# A minibinder against archaeal translation initiation factor 1A

The starting design is a 74-residue minibinder that rests its strands and helices against translation initiation factor 1A from Euryarchaeota.

Target sequence: MNNKKFVKHKKKSNNTEEVIRVYIPKKEKRELFGLVEQRLGSNHLRIRCSDGVTRICRIPGRLKGGRWLKEDSLVVVTPWEVQDSKGDITWIYTKPQRDWLIRNGYLKNII

Starting design: DQEYYNLAVPVFGPNYFYVPIPEGSTEDEVYRTAARWFRKNMDGVDDKDVAEFLEFVREAYEKGNTEFAKYELQ

Folding the sequences together gives this model.
Amino acid sequence: MNNKKFVKHKKKSNNTEEVIRVYIPKKEKRELFGLVEQRLGSNHLRIRCSDGVTRICRIPGRLKGGRWLKEDSLVVVTPWEVQDSKGDITWIYTKPQRDWLIRNGYLKNII
Amino acid sequence: DQEYYNLAVPVFGPNYFYVPIPEGSTEDEVYRTAARWFRKNMDGVDDKDVAEFLEFVREAYEKGNTEFAKYELQ
């Protein structure tokens, strides 16, 4: 039997029916859940954040995949320190992860 | 009893999408599986979005960026 080698930092153990490890925004990093309300341009979105504030957020240029964000996409937002009405998107959730978060009551303030 | 590995596709900062790929897949089968996975797991993606995702998949595949899944259904 050919036993493939693991890449040392990529070991993962998941149940295929459920997302066991869903990233939860960390208060110490000033992270919030955000629901995309409207795409305003290629790099700017209006996002309803879990602290009750709706922000204009950007996709930082170093991040791949931001074009895939649509209305109702779930993300993590880090508000700008100097201008709290704006923020950066720092994480994108898949549909099953969003659905799990909804079912488990994490998104009460924005759904 | 099909074994899988996860192709770890870097997509958004420190974020990875982990795409389950049947062990023994050919390269073409990897891309087809990843495309189906992406459409299933993301809302409202179109063919252009899939094509972009598959470029990230190609990079991860060429680097051998994998993680063996330990889940087998009981």

On the binder's first strand, F12 lies among target I59, L63 and the strand from I89 to I92. Binder V11, F17, F38, M42, F53 and F56 gather around W68, a target loop residue. Acidic binder side chains, including D43 and D49, pair with the target's lysines and arginines.

All structures and binding outcomes here are computational predictions, and none has been measured.

## The edges and the tryptophan contact

What does Y71->F do in a loop near the binder's C-terminus?

Result: The predicted effect is positive, and the mutation is kept. Y71 has no consistent partner, whereas F71 rests against target R21 in a shifted pose. Without its hydroxyl, the ring may sit more easily along the arginine's hydrocarbon stem.

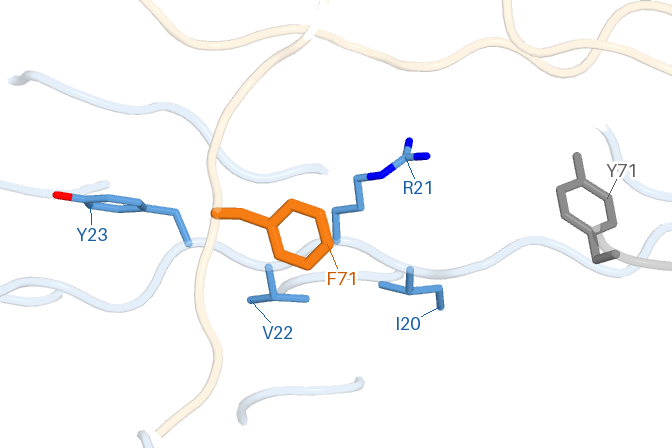
Y71->F near target I20, R21, V22 and Y23, with the old binder laid onto the new pose, the old side chain gray, the new one orange and target residues blue. In every panel, a dashed line is a polar contact in that particular model; a bond that most other predictions lack is treated as absent in the text.

How does K40->T, in the binder's first helix, compare?

Result: It gives a predicted loss and is dropped. K40 makes a backbone hydrogen bond with target K95, which threonine only grazes. The shifted pose also separates binder P14 from target W91 and breaks the hydrogen bond from binder N15 to target I92. Threonine's branching may suit this helix poorly.

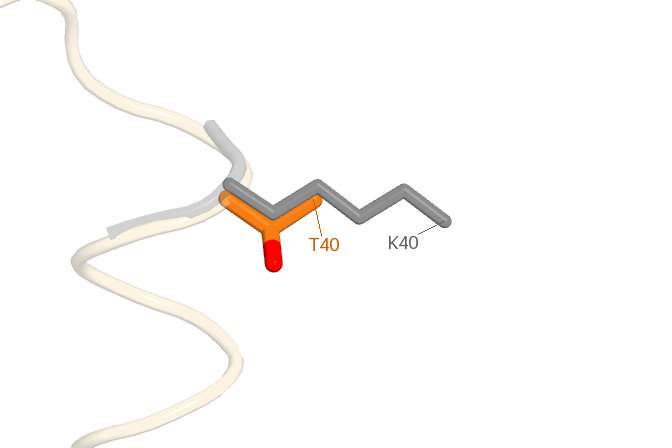
K40->T, with no target residue near enough to draw.

What follows from F53->A in the binder's second helix?

Result: The predicted loss is large, so F53 stays. Its ring lies against target W68, and the alanine variant cannot be placed reliably. Removing the ring probably leaves a gap in the hydrophobic surface that receives the tryptophan.

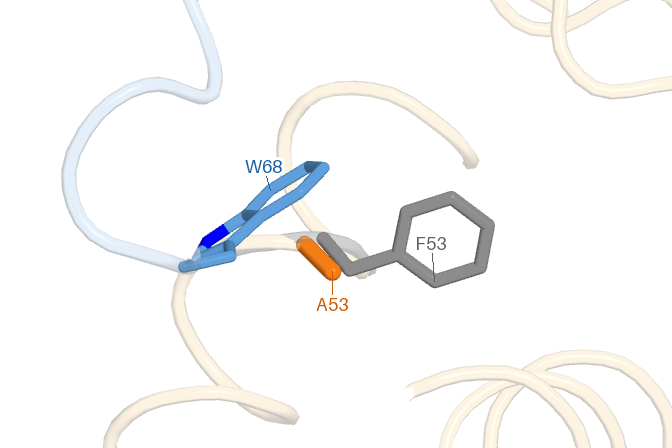
F53->A beside target W68, with the variant laid onto the earlier pose.

Does Y4->N matter on the binder's first strand?

Result: The prediction is essentially unchanged, and Y4 remains. Tyrosine contacts target H9 and K11 and shares a backbone hydrogen bond with the histidine, which asparagine only brushes. A new hydrogen bond between binder N15 and target W91 may compensate.

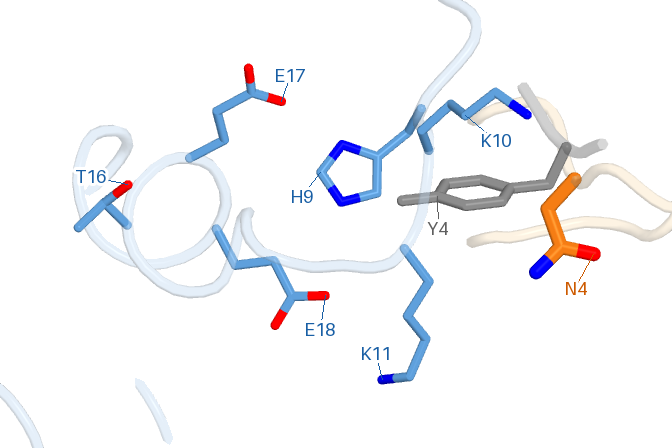
Y4->N near target H9, K10 and K11.

What happens when F38->W in the binder's first helix accompanies E52->F in the second?

Result: The predicted effect is strongly negative, and neither is kept. Either ring at position 38 touches target W68. F52 contacts target K64, R67 and W68 but lacks glutamate's hydrogen bond to the tryptophan, from which binder F17 also separates. Crowding or the missing bond could be responsible, and neither mutation can be blamed alone.

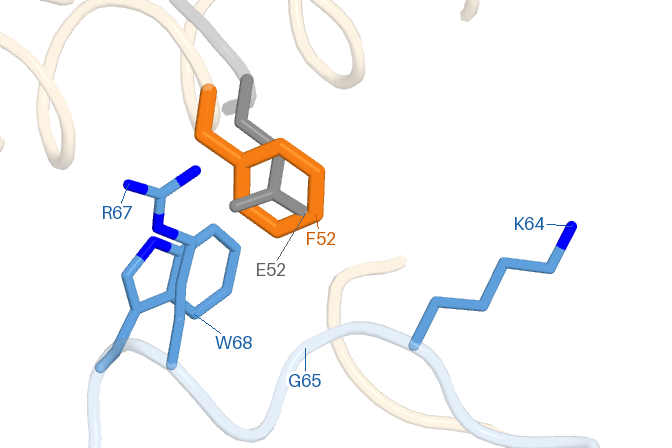
E52->F among target K64, G65, R67 and W68.

## The first strand and the target's basic loop

What is the effect of P10->N on the binder's first strand?

Result: A large predicted gain makes this the best design so far. Proline has no steady contact, while N10 and its neighbour V11 both gain backbone hydrogen bonds with target R62. Binder F12 trades target I59 for P60 and R62, although binder F17 leaves target W68 and binder F56 leaves target K64. Replacing proline restores a backbone NH and frees the strand, which may matter more than the asparagine side chain itself.

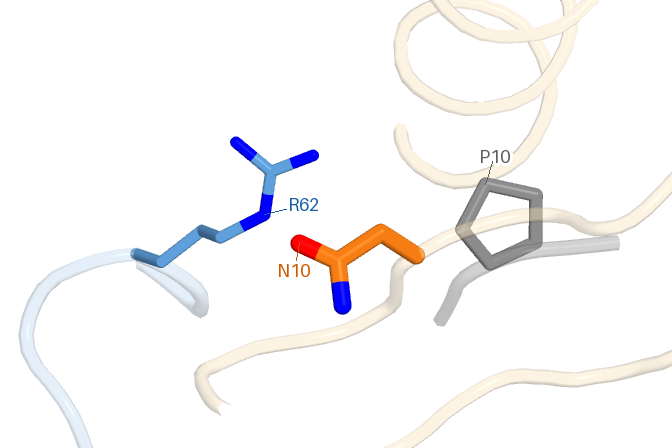
P10->N beside target R62.

How does the binder fare with D1->K at its N-terminus and D49->L in its second helix?

Result: The pair brings a large predicted loss and is discarded. Position 1 has no regular partner in either form. D49 lies against target R67 and W68 and forms a salt bridge with target K70, which leucine cannot do. The backbone bonds to target R62 also disappear. Losing the acid at position 49 is the likelier cause, though this variant does not isolate it.

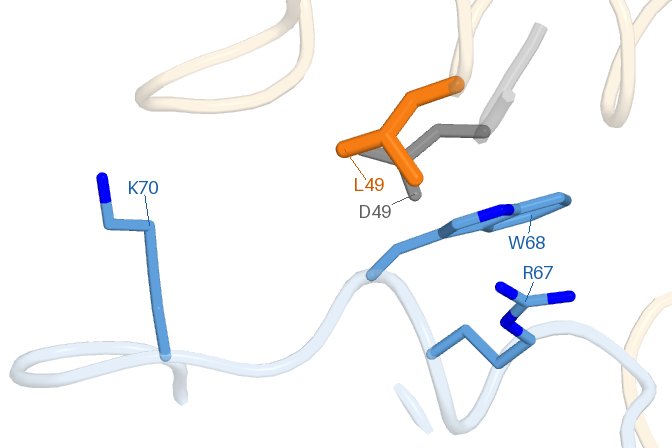
D49->L near target R67, W68 and K70.

What does shortening a binder loop side chain with E72->D do?

Result: The predicted effect is neutral, and the mutation is not adopted. Neither acid holds a lasting contact with the target, so its length probably matters little.

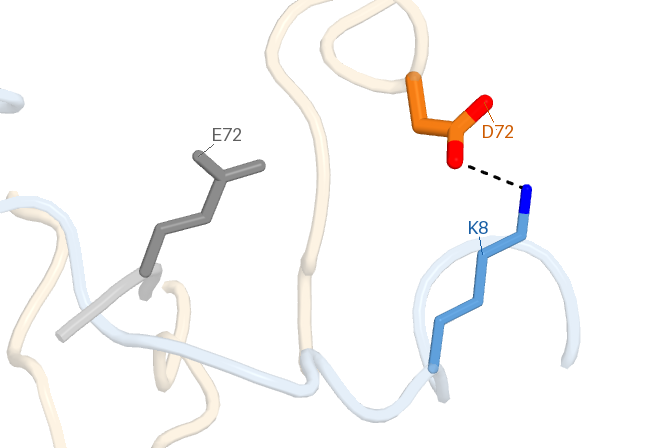
E72->D near target K8, with the old binder laid onto the new pose.

What about F12->L on the binder's first strand together with E72->Y in that loop?

Result: There is a predicted gain, and both are carried forward. L12 keeps the contacts with target P60, I89, T90 and I92 but gives up those with target R62, L63 and W91. Y72 makes only glancing contact with target T16. Leucine may fit the hydrophobic patch more comfortably despite touching less of it, but the credit belongs to the pair.

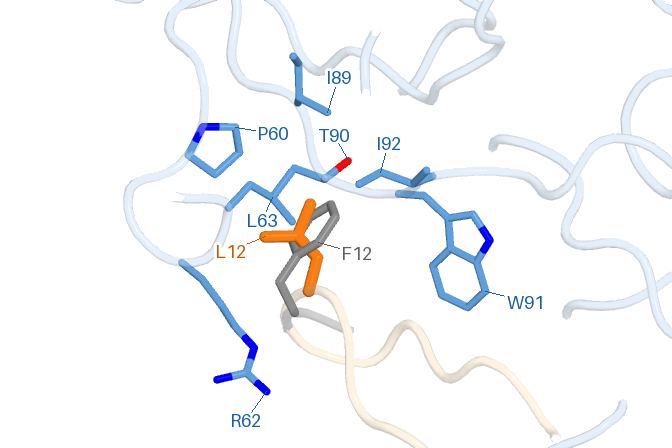
F12->L among target P60, R62, L63 and I89 to I92.

What comes of reversing a charge in the binder's second helix with D49->K?

Result: The predicted effect is strongly negative, so aspartate stays. In the best design so far, D49 forms salt bridges with target R67 and K70. The lysine variant has no dependable placement, plausibly because it replaces that attraction with repulsion.

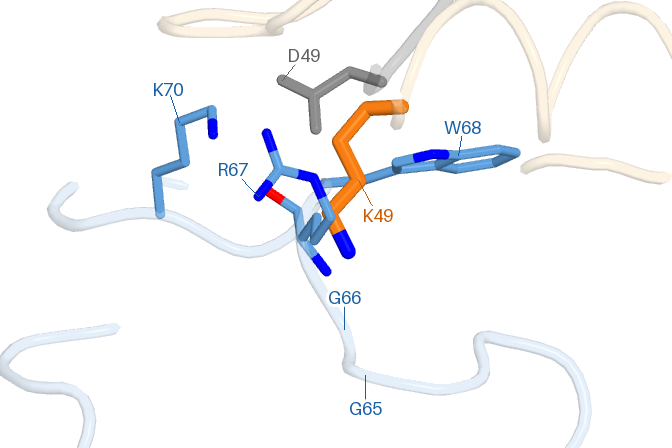
D49->K near target R67, W68 and K70, with the variant laid onto the earlier pose.

How does an uncharged aromatic residue, D49->Y, do at the same position?

Result: This too is a large predicted loss and is set aside. Tyrosine leans on target R67 and W68, but aspartate's salt bridges are gone, and a new one between binder E52 and target R67 does not make up the difference. Together, the leucine, lysine and tyrosine variants suggest that position 49 needs its negative charge.

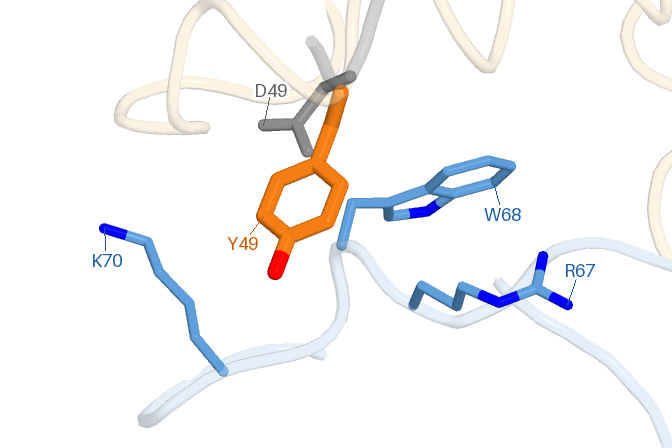
D49->Y beside target R67, W68 and K70.

## Around the hydrophobic centre

What does Y18->N do on the binder's second strand?

Result: It causes a large predicted loss, and Y18 is retained. Neither residue steadily touches the target, so direct contacts do not explain this. The binder takes a different pose, perhaps because tyrosine supports its own fold.

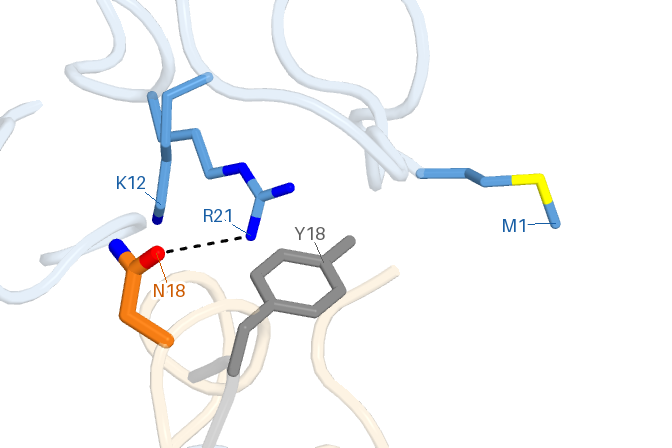
Y18->N with target M1, K12 and R21.

Does adding an acid to a binder loop with V45->E change anything?

Result: Predicted binding stays about level, and V45 remains. Valine skims target K70, while glutamate finds no stable partner despite that nearby charge. Binder N10 and L12 gain contacts with target R62, and target I92 passes from binder L12 to V11, changes that seem to balance out.

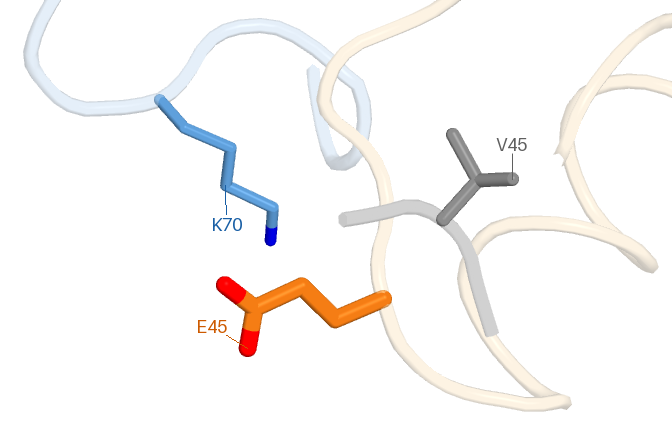
V45->E near target K70.

How does N41->I fare at the end of the binder's first helix?

Result: The predicted effect is strongly negative, so it is rejected. Isoleucine keeps asparagine's backbone hydrogen bond with target K95 and its contact with target P96, and adds target T94. Elsewhere, however, binder N10 loses its bond to target R62, and binder L12 leaves target P60 and I89. The cost appears to come from this shift in pose.

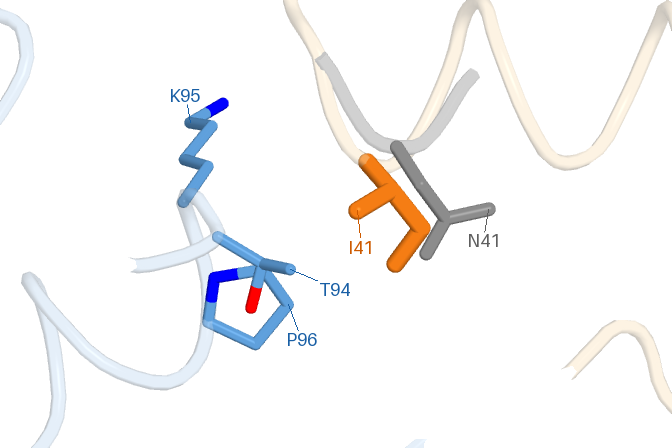
N41->I beside target T94, K95 and P96.

What if V11->Y puts a larger side chain on the binder's first strand?

Result: A large predicted loss follows, and valine stays. Both residues touch target W68, but with tyrosine the backbone bonds from positions 10 and 11 to target R62 vanish. Binder L12 again parts from target P60 and I89. The ring probably displaces the strand, outweighing new contacts made by binder K40, N41 and M42.

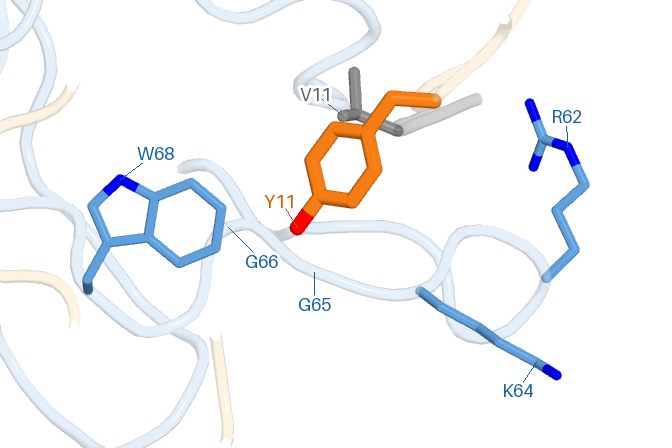
V11->Y near target R62, K64, G65 and W68.

How do E52->I and F53->A behave together in the binder's second helix?

Result: Their predicted effect is negative, and neither is adopted. I52 rests against target R67, which glutamate only grazes, while binder K48 loses that contact. A53 still reaches target W68, though with a much smaller side chain. The loss is milder than for F53->A alone, but the surrounding design has also changed, so isoleucine cannot be credited with softening it.

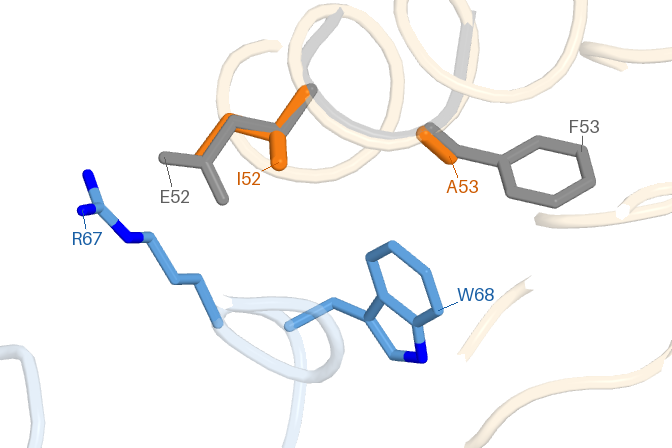
E52->I and F53->A near target R67 and W68, with the old binder laid onto the new pose.

What is the outcome of F17->N on the binder's second strand with V45->L in a loop?

Result: The predicted loss is large, and both are dropped. F17 covers target I92 and T94, whereas N17 only brushes target Q97 in a different pose. Position 45 stays marginal, with leucine lightly touching target W68 and K70. Removing the ring seems the likelier cause, although neither mutation is tested alone.

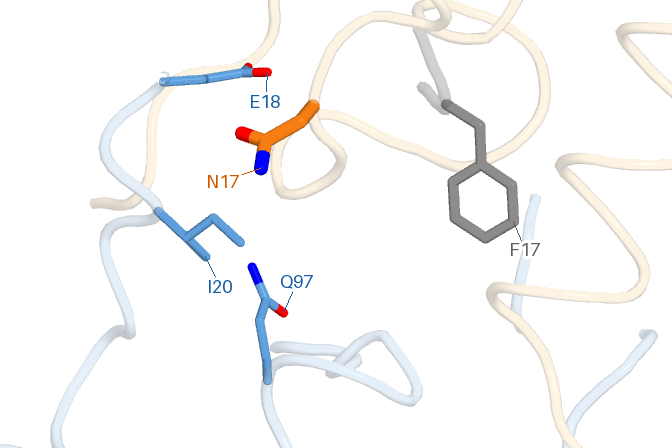
F17->N with target E18, I20 and Q97, with the old binder laid onto the new pose.

What does one extra methylene, N15->Q, do on the binder's second strand?

Result: The predicted effect is strongly negative, so N15 stays. Glutamine preserves the contact with target W91 and the hydrogen bond to the backbone of target I92. Yet binder L12 loses target P60, and binder P14 loses target W91. Making the same bond with a longer side chain may push these neighbours away.

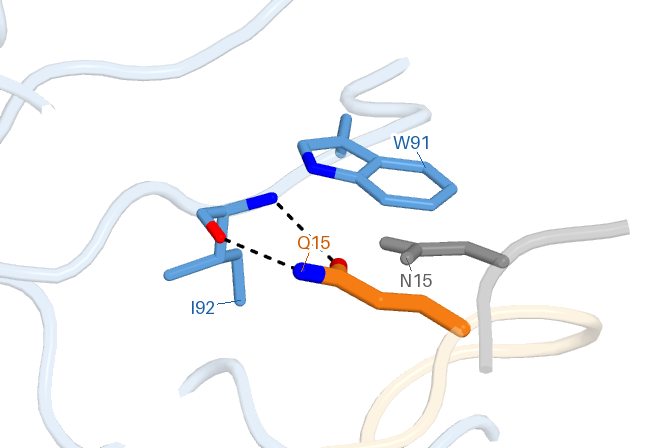
N15->Q beside target W91 and I92.

## The whole interface

The best design overall carries P10->N, F12->L, Y71->F and E72->Y. It shows a large predicted gain over the start, and its interface is modelled with confidence.

Final design: DQEYYNLAVNVLGPNYFYVPIPEGSTEDEVYRTAARWFRKNMDGVDDKDVAEFLEFVREAYEKGNTEFAKFYLQ

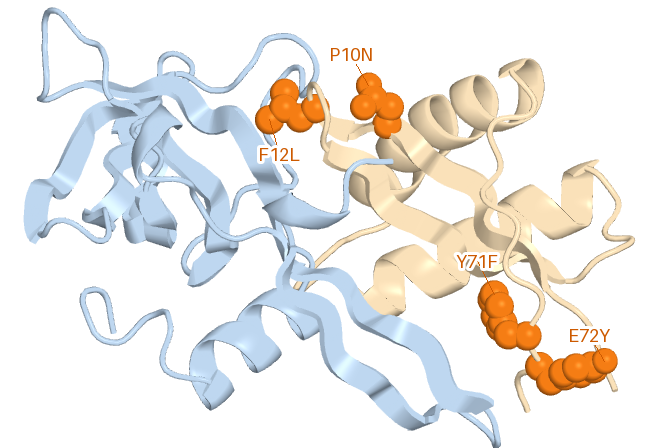
The final complex, with the target pale blue, the binder pale orange and side chains that differ from the start as orange spheres.

Against this target, the predictions favor a first strand whose backbone can bond with target R62, with asparagine over proline at binder position 10 and a compact valine at 11. Along target I89 to T94, they favor hydrophobic binder residues at 12 and 17 and the short amide of N15. Target W68 is best surrounded by binder V11, F38, F53 and F56.

They also favor an acid at binder position 49, facing target R67 and K70. Binder D43 and E59 make further salt bridges, though neither is varied. Toward the edges, the preferred binder residues are K40, N41 and F71, along with Y18 despite its lack of steady contact.

The changes to avoid, by these predictions, are removing the charge at 49, stripping the rings from 18, 53 and probably 17, and enlarging 11 or 15. An added local contact appears to be worth little if it draws the binder's first strand away from target P60 and R62.